The starting design was a 74-residue minibinder with three helices, modelled against UDP-4-amino-4,6-dideoxy-N-acetyl-beta-L-altrosamine N-acetyltransferase. Nothing was measured in a lab: every structure and every outcome here was a computed prediction.

Target sequence: MIKGKKVTLRALEKEDLSNCWRWINDPEITEGLYMIFPVSRYEEEKWYENRINDDKNKYFAIEADEKHIGNIGLHNIDWINRKAELGILIGEKDYLNKGYGTDAIKTVLRYAFNKMNLHKIELRVYEFNKRAIRCYEKCGFKKEGVLRDDVYRDGKYHNTVIMSILRSEFHEI

Starting binder: SDLDDPLSVEGFDALLEEAESLDAEGIERLIRDYAEEVDEALEEMPGYSDWQQSQFGEILAAAAEILKEEKAAS

Backbone model:
């Protein structure tokens, strides 16, 4: 387990699964979430074994006040170029916009840079999600590009912002 | 009923309860069959997206791993 100031990151447990299921069904929770590259799922017999034995992803339950409040992960870990993509969901509405997400992000960045020896963490965020963009900027992420008309949603196309942070830019005590 | 809806929390909780009586092979088969039901339900929804399918799939994969690990430890 990895301790932050407000949160603890830990392995996902059986008791967490119902929360995960409920959160992704709630449009209030998922409305602004960018899809991190989906695992390709063919009709192959062992699709989930390929997924769970993959060293290119690390997932954590976010815990605060002894409660499972969300998930955070590093996806598409590139051990050659030493980079990964970040995804986060705070699913408990009482924990939104109170610094728990920011703390979880900083905690996983410390782990990624100091323990996994990564060089760069990237993320994608819908341009309309101004709150999330500001949150990532507070964590030290910088905008590096825009994918024009990247996603079709609610009858119109939207841009996706690419943000990143380098190890040398991360300053946590 | 909500138990017949594979996307509902009630349906998913029933899946987890059913898995308690199965061995590792049974858990894999149960989760695979449930994944097909989820995919079918999502394809019938207005506004269905690959994002939703991916997230449900990730949770089902995690469930299969966790449940099988519990059986191996017991």
């Amino acid at each position: 387990m990895i301790k932050g100031k407000k949160v603890t990151l830990r392995a996902l447990e059986k008791e967490d699964l119902s929360n995960c299921w409920r959160w992704i069904n709630d449009p209030e929770i998922t409305e602004g979430l960018y899809m991190i590259f989906p695992v390709s799922r063919y009709e192959e017999e062992k699709w989930y074994e390929n997924r769970i034995n993959d060293d290119k992803n690390k997932y954590f339950a976010i815990e605060a006040d002894e409660k499972h409040i969300g998930n955070i992960g590093l996806h598409n870990i590139d051990w050659i170029n030493r980079k990964a993509e970040l995804g986060i969901l705070i699913g408990e509405k009482d924990y939104l916009n109170k610094g728990y997400g920011t703390d979880a992000i900083k905690t996983v960045l410390r782990y990624a840079f100091n323990k996994m020896n990564l060089h760069k963490i990237e993320l994608r965020v819908y341009e309309f999600n101004k709150r999330a963009i500001r949150c990532y900027e507070k964590c030290g992420f910088k905008k590096e590009g825009v994918l024009r008309d990247d996603v079709y949603r609610d009858g119109k196309y939207h841009n996706t912002v690419i943000m990143s942070i380098l190890r040398s830019e991360f300053h946590e005590i | 009923s909500d138990l017949d809806d594979p996307l509902s929390v009630e349906g998913f909780d029933a899946l987890l309860e059913e898995a308690e009586s199965l061995d590792a092979e049974g858990i894999e088969r149960l989760i695979r069959d449930y994944a097909e039901e989820v995919d079918e339900a999502l394809e019938e929804m207005p506004g269905y997206s690959d994002w939703q399918q991916s997230q449900f799939g990730e949770i089902l994969a995690a469930a299969a791993e966790i449940l099988k690990e519990e059986k191996a430890a017991s």

The binder's first and third helices lay against the target helix carrying K14, L17 and W21. Binder F12, Y34, V38, F56, I59 and L60 gathered around target W21, while the backbone of binder L7 and S8 hydrogen-bonded to it. Binder E20 and E70 formed salt bridges with target K14. Each step made substitutions in the binder and was compared with the current lead, the best design up to that point.

The first step, F12→W/E58→R, ranked far worse. In helix 1, W12 kept the phenylalanine's contacts with target L17, S18 and W21. In helix 3, R58 traded a hydrogen bond to target Y59 for one to the backbone of V39. The pose shifted, and binder W51 lost target L33 and M35. Either larger side chain could have displaced the binder.

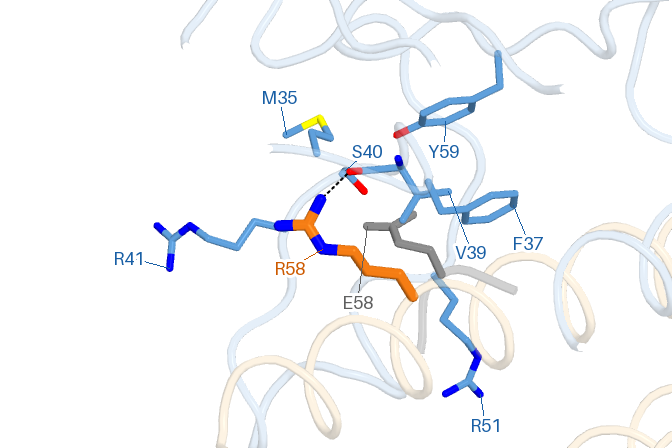
E58→R near target V39, R51 and Y59, with the old side chain gray, the new one orange and target residues blue. Each close-up shows one of several predicted models, with close polar atoms joined by dashes; only those that persist from model to model count as bonds in the text.

D39→E/G57→R ranked better and became the current lead. In helix 2, D39 had made no steady contact, whereas the longer glutamate packed against target W47 and hydrogen-bonded to it. In helix 3, glycine had only grazed W47, but arginine lay against both it and target Y42. Extra reach toward these aromatic rings plausibly helped, though neither substitution was tested alone.

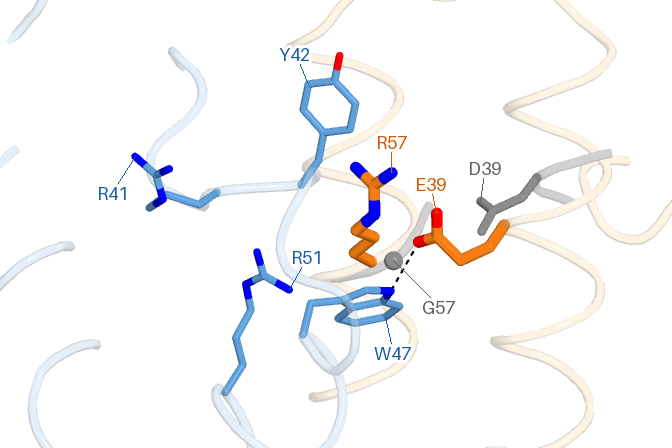
D39→E/G57→R beside target Y42 and W47.

E28→Y/E65→M was predicted to be deleterious. Y28, in helix 2, still touched target Y48 but lacked the glutamate's hydrogen bond. M65, in helix 3, made fuller contact with target I52, while binder R32 lost its salt bridge to target E49. The added packing apparently did not repay the polar losses.

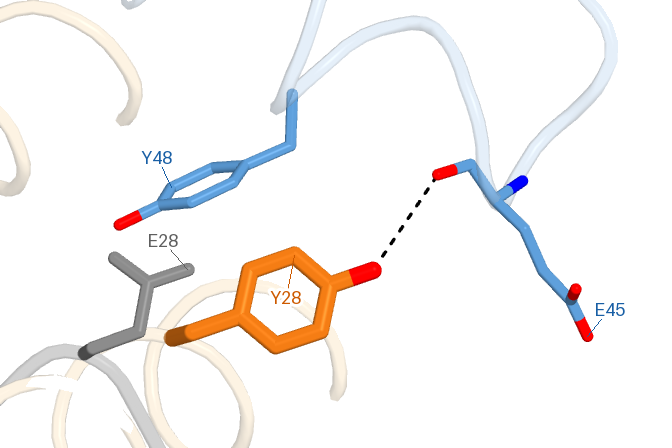
E28→Y with target E45 and Y48.

The next step, F12→M/W51→I/R57→F/L67→W, ranked far worse. W51, in helix 3, had spread across a largely nonpolar target patch including I24, T30, M35, F37 and L89; isoleucine reached only M35. M12 also lost target S18, F57 lost Y42, and W67 lost L17. Removing the broad indole ring was a likely cost, but every substituted position gave something up.

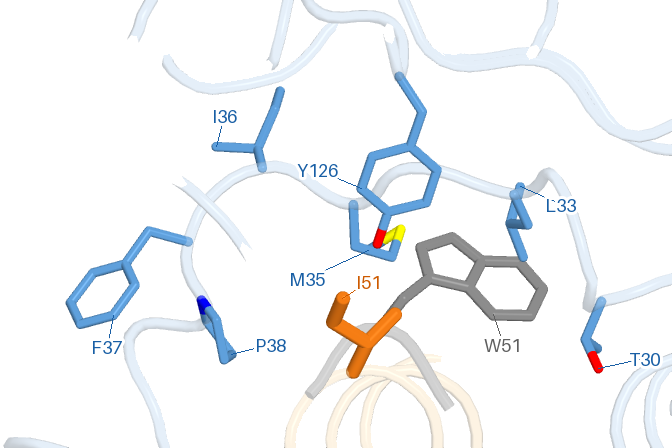
W51→I among target T30, M35, I36 and F37.

F12→Y/E28→K/R57→H/A64→W also ranked far worse, and the binder could not be placed reliably. Tyrosine added a hydroxyl where F12 had met target L17 and W21. Lysine reversed the charge of a hydrogen-bond partner of target Y48, tryptophan added bulk where A64 had touched that same ring, and histidine shortened the side chain facing target Y42 and W47. Their effects could not be separated.

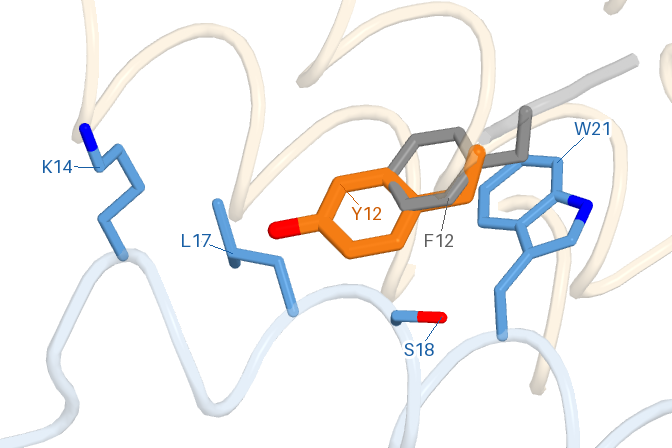
F12→Y, laid onto the earlier design's pose, near target L17, S18 and W21.

For S8→E/A35→L/Q55→R/E65→D, the prediction was strongly deleterious, again without a dependable pose. Binder A35 had sat against target W47 and Q55 against target I24, so crowding, or a charge on nonpolar surface, may have been responsible. S8 had bonded through its backbone, and E65 had scarcely reached the target.

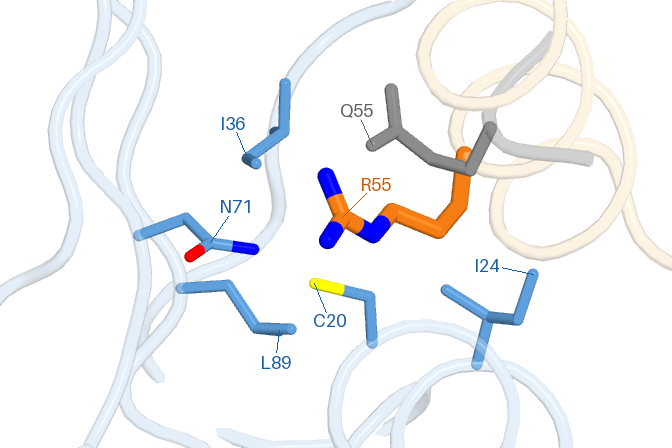
Q55→R, laid onto the earlier design's pose, near target C20, I24 and L89.

E39→M/F56→I/E65→I/E70→Y ranked far worse. M39 could not keep the hydrogen bond to target W47. In helix 3, I56 retained target W21 but lost the phenylalanine's reach to I24 and N25, and Y70 gave up the salt bridge to target K14. New packing between I65 and target I52 evidently did not compensate.

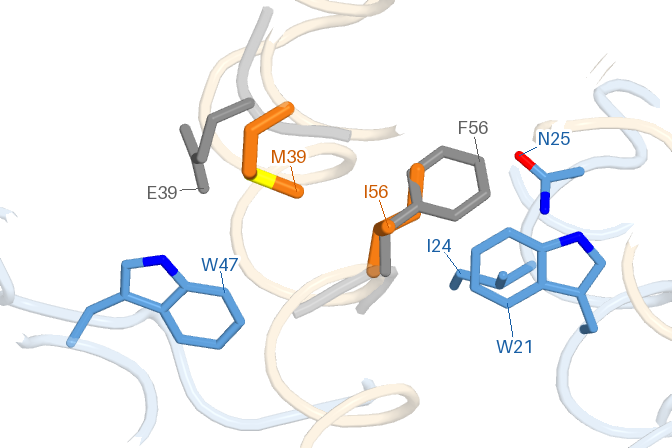
F56→I/E39→M with target W21, I24, N25 and W47.

R57→N/E65→Q was predicted to be neutral, so the current lead stayed. Asparagine kept target W47 while losing Y42, and Q65 only brushed target R51 and I52. This suggested that neither the arginine's charge nor its contact with Y42 was essential.

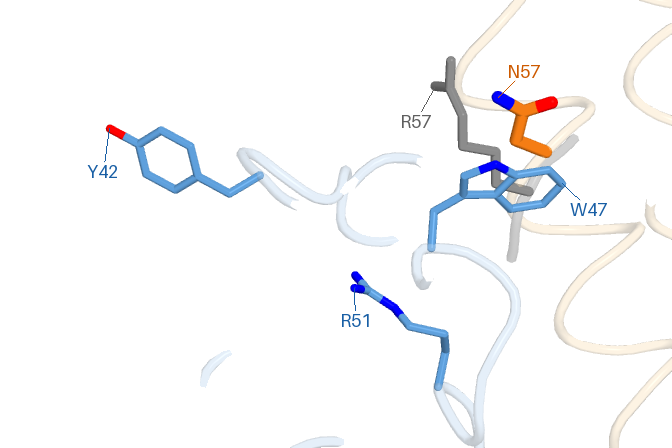
R57→N near target Y42, W47 and R51.

R57→Q/I59→D ranked far worse and left the binder's position unresolved. Binder I59, in helix 3, had nestled against target C20, W21 and I24. Since position 57 had tolerated another amide, the likelier cause was aspartate, whose charge is costly to bury among nonpolar groups.

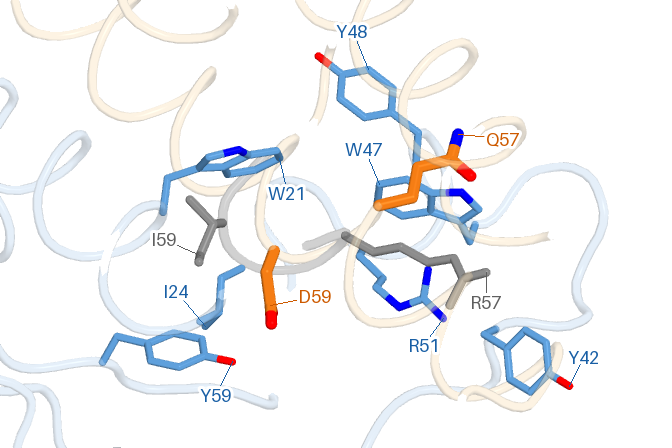
I59→D/R57→Q, laid onto the earlier design's pose, near target W21, I24, Y42 and W47.

A strongly deleterious prediction followed L7→R/R57→A/I59→A/E70→Q. R7 preserved the backbone hydrogen bonds to target W21 and N25, but A57 lost steady contact, A59 lost target C20 and I24, and Q70 could not form the salt bridge to target K14. The pose moved, perhaps because the alanines left too little to hold helix 3 in place.

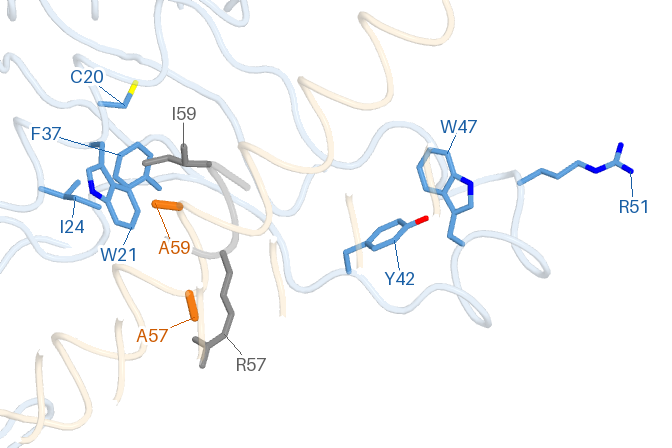
I59→A/R57→A with target C20, W21, I24 and W47.

R57→I/L60→V ranked far worse. I57 still touched target Y42 and W47, and V60, like the leucine, touched target W21 and W47, so these contacts did not explain the drop. Both new residues branch at the beta carbon, which may have suited helix 3 poorly.

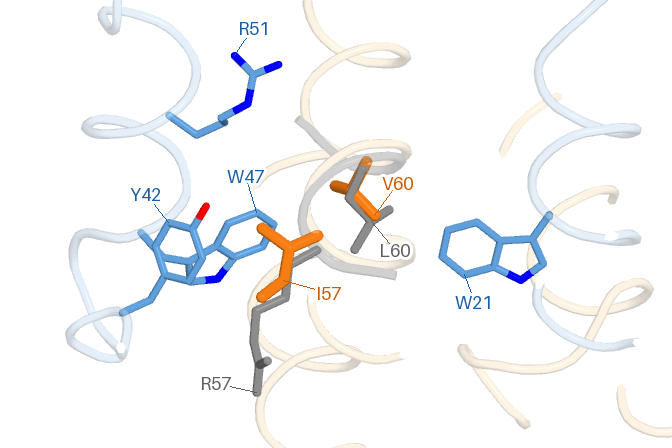
R57→I/L60→V beside target W21, Y42 and W47.

I66→M/E70→Q ranked about the same and was not kept. Near the end of helix 3, methionine retained target L12, E13 and K14 and added L17. Glutamine replaced the salt bridge to K14 with a hydrogen bond. This edge seemed tolerant, although a gain and a loss might have cancelled.

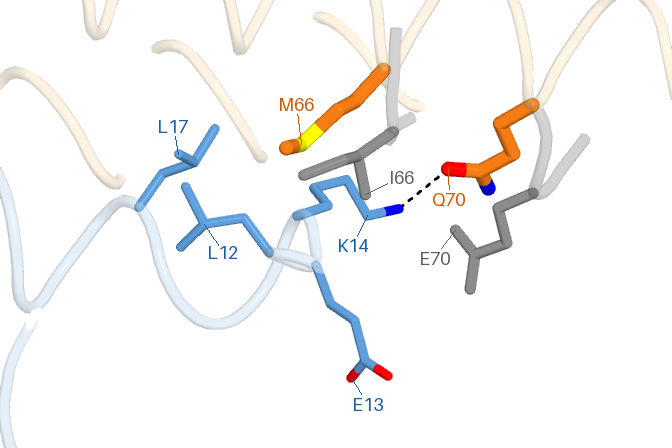
I66→M/E70→Q with target L12, E13, K14 and L17.

R32→E/L60→E was predicted to be strongly deleterious. In helix 2, R32 had packed against target Y48 and paired with target E49; glutamate, presumably repelled, made no steady contact. E60 lost target W47 and brought a charge up to W21, where leucine had bridged both rings.

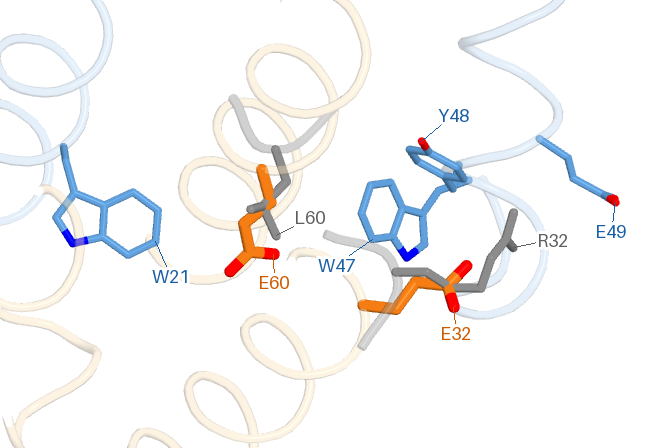
L60→E/R32→E near target W21, W47, Y48 and E49.

V38→M/E58→A ranked better and took over as the current lead. In helix 2, valine had touched only target W21, while methionine also reached W47. A58 surrendered a salt bridge to target R51 and a hydrogen bond to Y59, packing on target F37 and V39 instead. Nonpolar contact apparently outweighed those bonds, though the credit could not be divided.

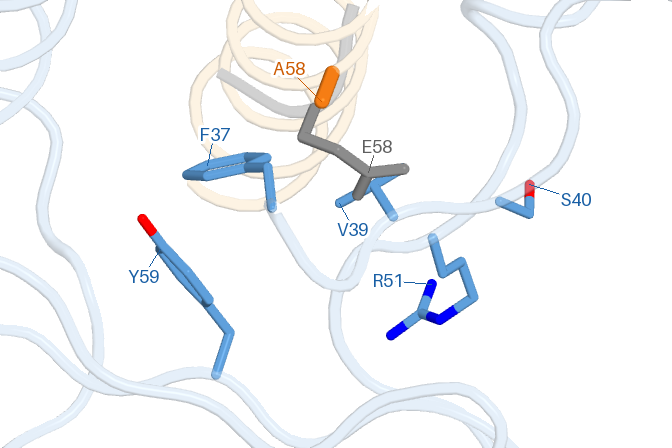
E58→A among target F37, V39, R51 and Y59.

M45→Q/A58→L/A64→L/K71→A was predicted to be beneficial, and all four substitutions were carried forward. L58 exchanged target F37 and V39 for I52 and Y59. L64 packed against target Y48 and E49, where alanine had now been just skimming Y48. Binder positions 45 and 71 made no steady contact before or after, so the leucines filling space along helix 3 were the likelier contributors.

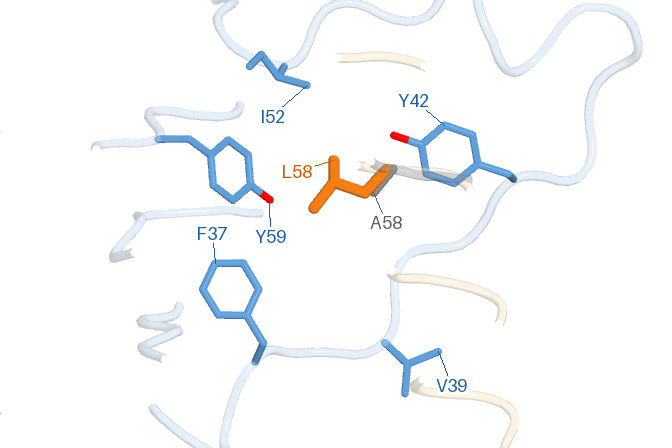
A58→L near target F37, V39, I52 and Y59.

Q52→D/L60→D ranked far worse, with no reliable pose. Binder Q52, in helix 3, had packed against target I24 and hydrogen-bonded to its backbone, whereas aspartate is shorter and lacks the amide donor. D60 put a carboxylate where leucine had met target W21 and W47, probably another poor home for charge.

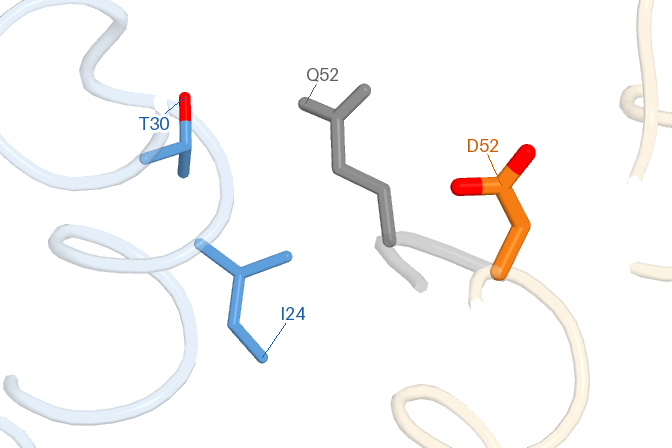
Q52→D, laid onto the earlier design's pose, near target I24 and T30.

S8→W/F56→W ranked worse. W56 kept target W21, I24 and N25 and added a hydrogen bond to N25, and W8 packed against W21. However, binder positions 7 and 8 lost their backbone hydrogen bonds to the target. The bulkier rings may have pushed that loop away.

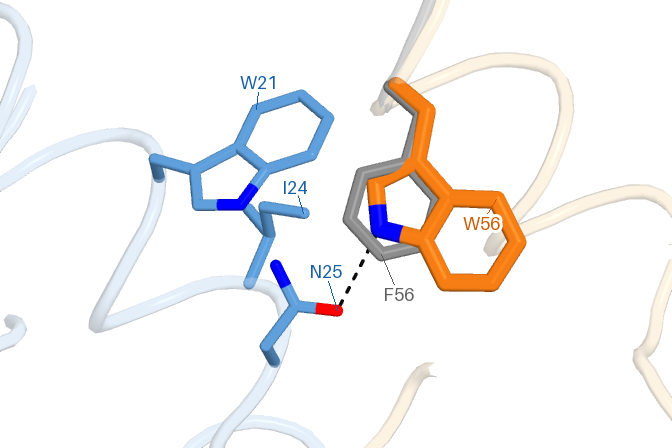
F56→W with target W21, I24 and N25.

The best design overall carried V38→M/D39→E/M45→Q/G57→R/E58→L/A64→L/K71→A. It ranked far better than the start, and its interface was predicted with confidence.

Final binder: SDLDDPLSVEGFDALLEEAESLDAEGIERLIRDYAEEMEEALEEQPGYSDWQQSQFRLILAAALEILKEEAAAS

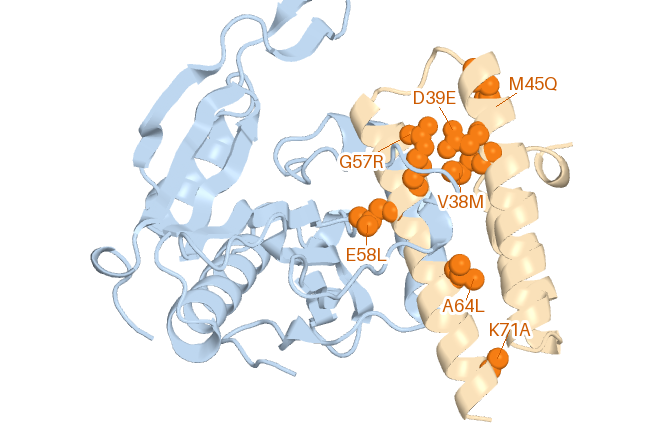
The whole final complex, with the target pale blue, the binder pale orange and side chains differing from the start as orange spheres.

Although substitutions always came in groups, the predictions favored a consistent pattern: nonpolar cover for target W21, W47 and their neighbours. Binder F12, F56 and I59 surrounded W21, while M38 and L60 bridged it to W47. They also favored a broad aromatic at binder position 51, and leucines at 58 and 64 against target I52, Y59 and Y48.

Around that core, the favored designs kept hydrogen bonds from the backbone of binder L7 and S8, from E39 to target W47, and from Q52 to target I24. Arginine or asparagine served at binder position 57, and glutamate or glutamine at 70, facing target K14. The predictions argued against acidic or smaller residues at binder positions 59 and 60, replacing F12, shrinking W51 or F56, placing an acid at 32 opposite target E49, and adding bulk that disturbed the loop's backbone bonds.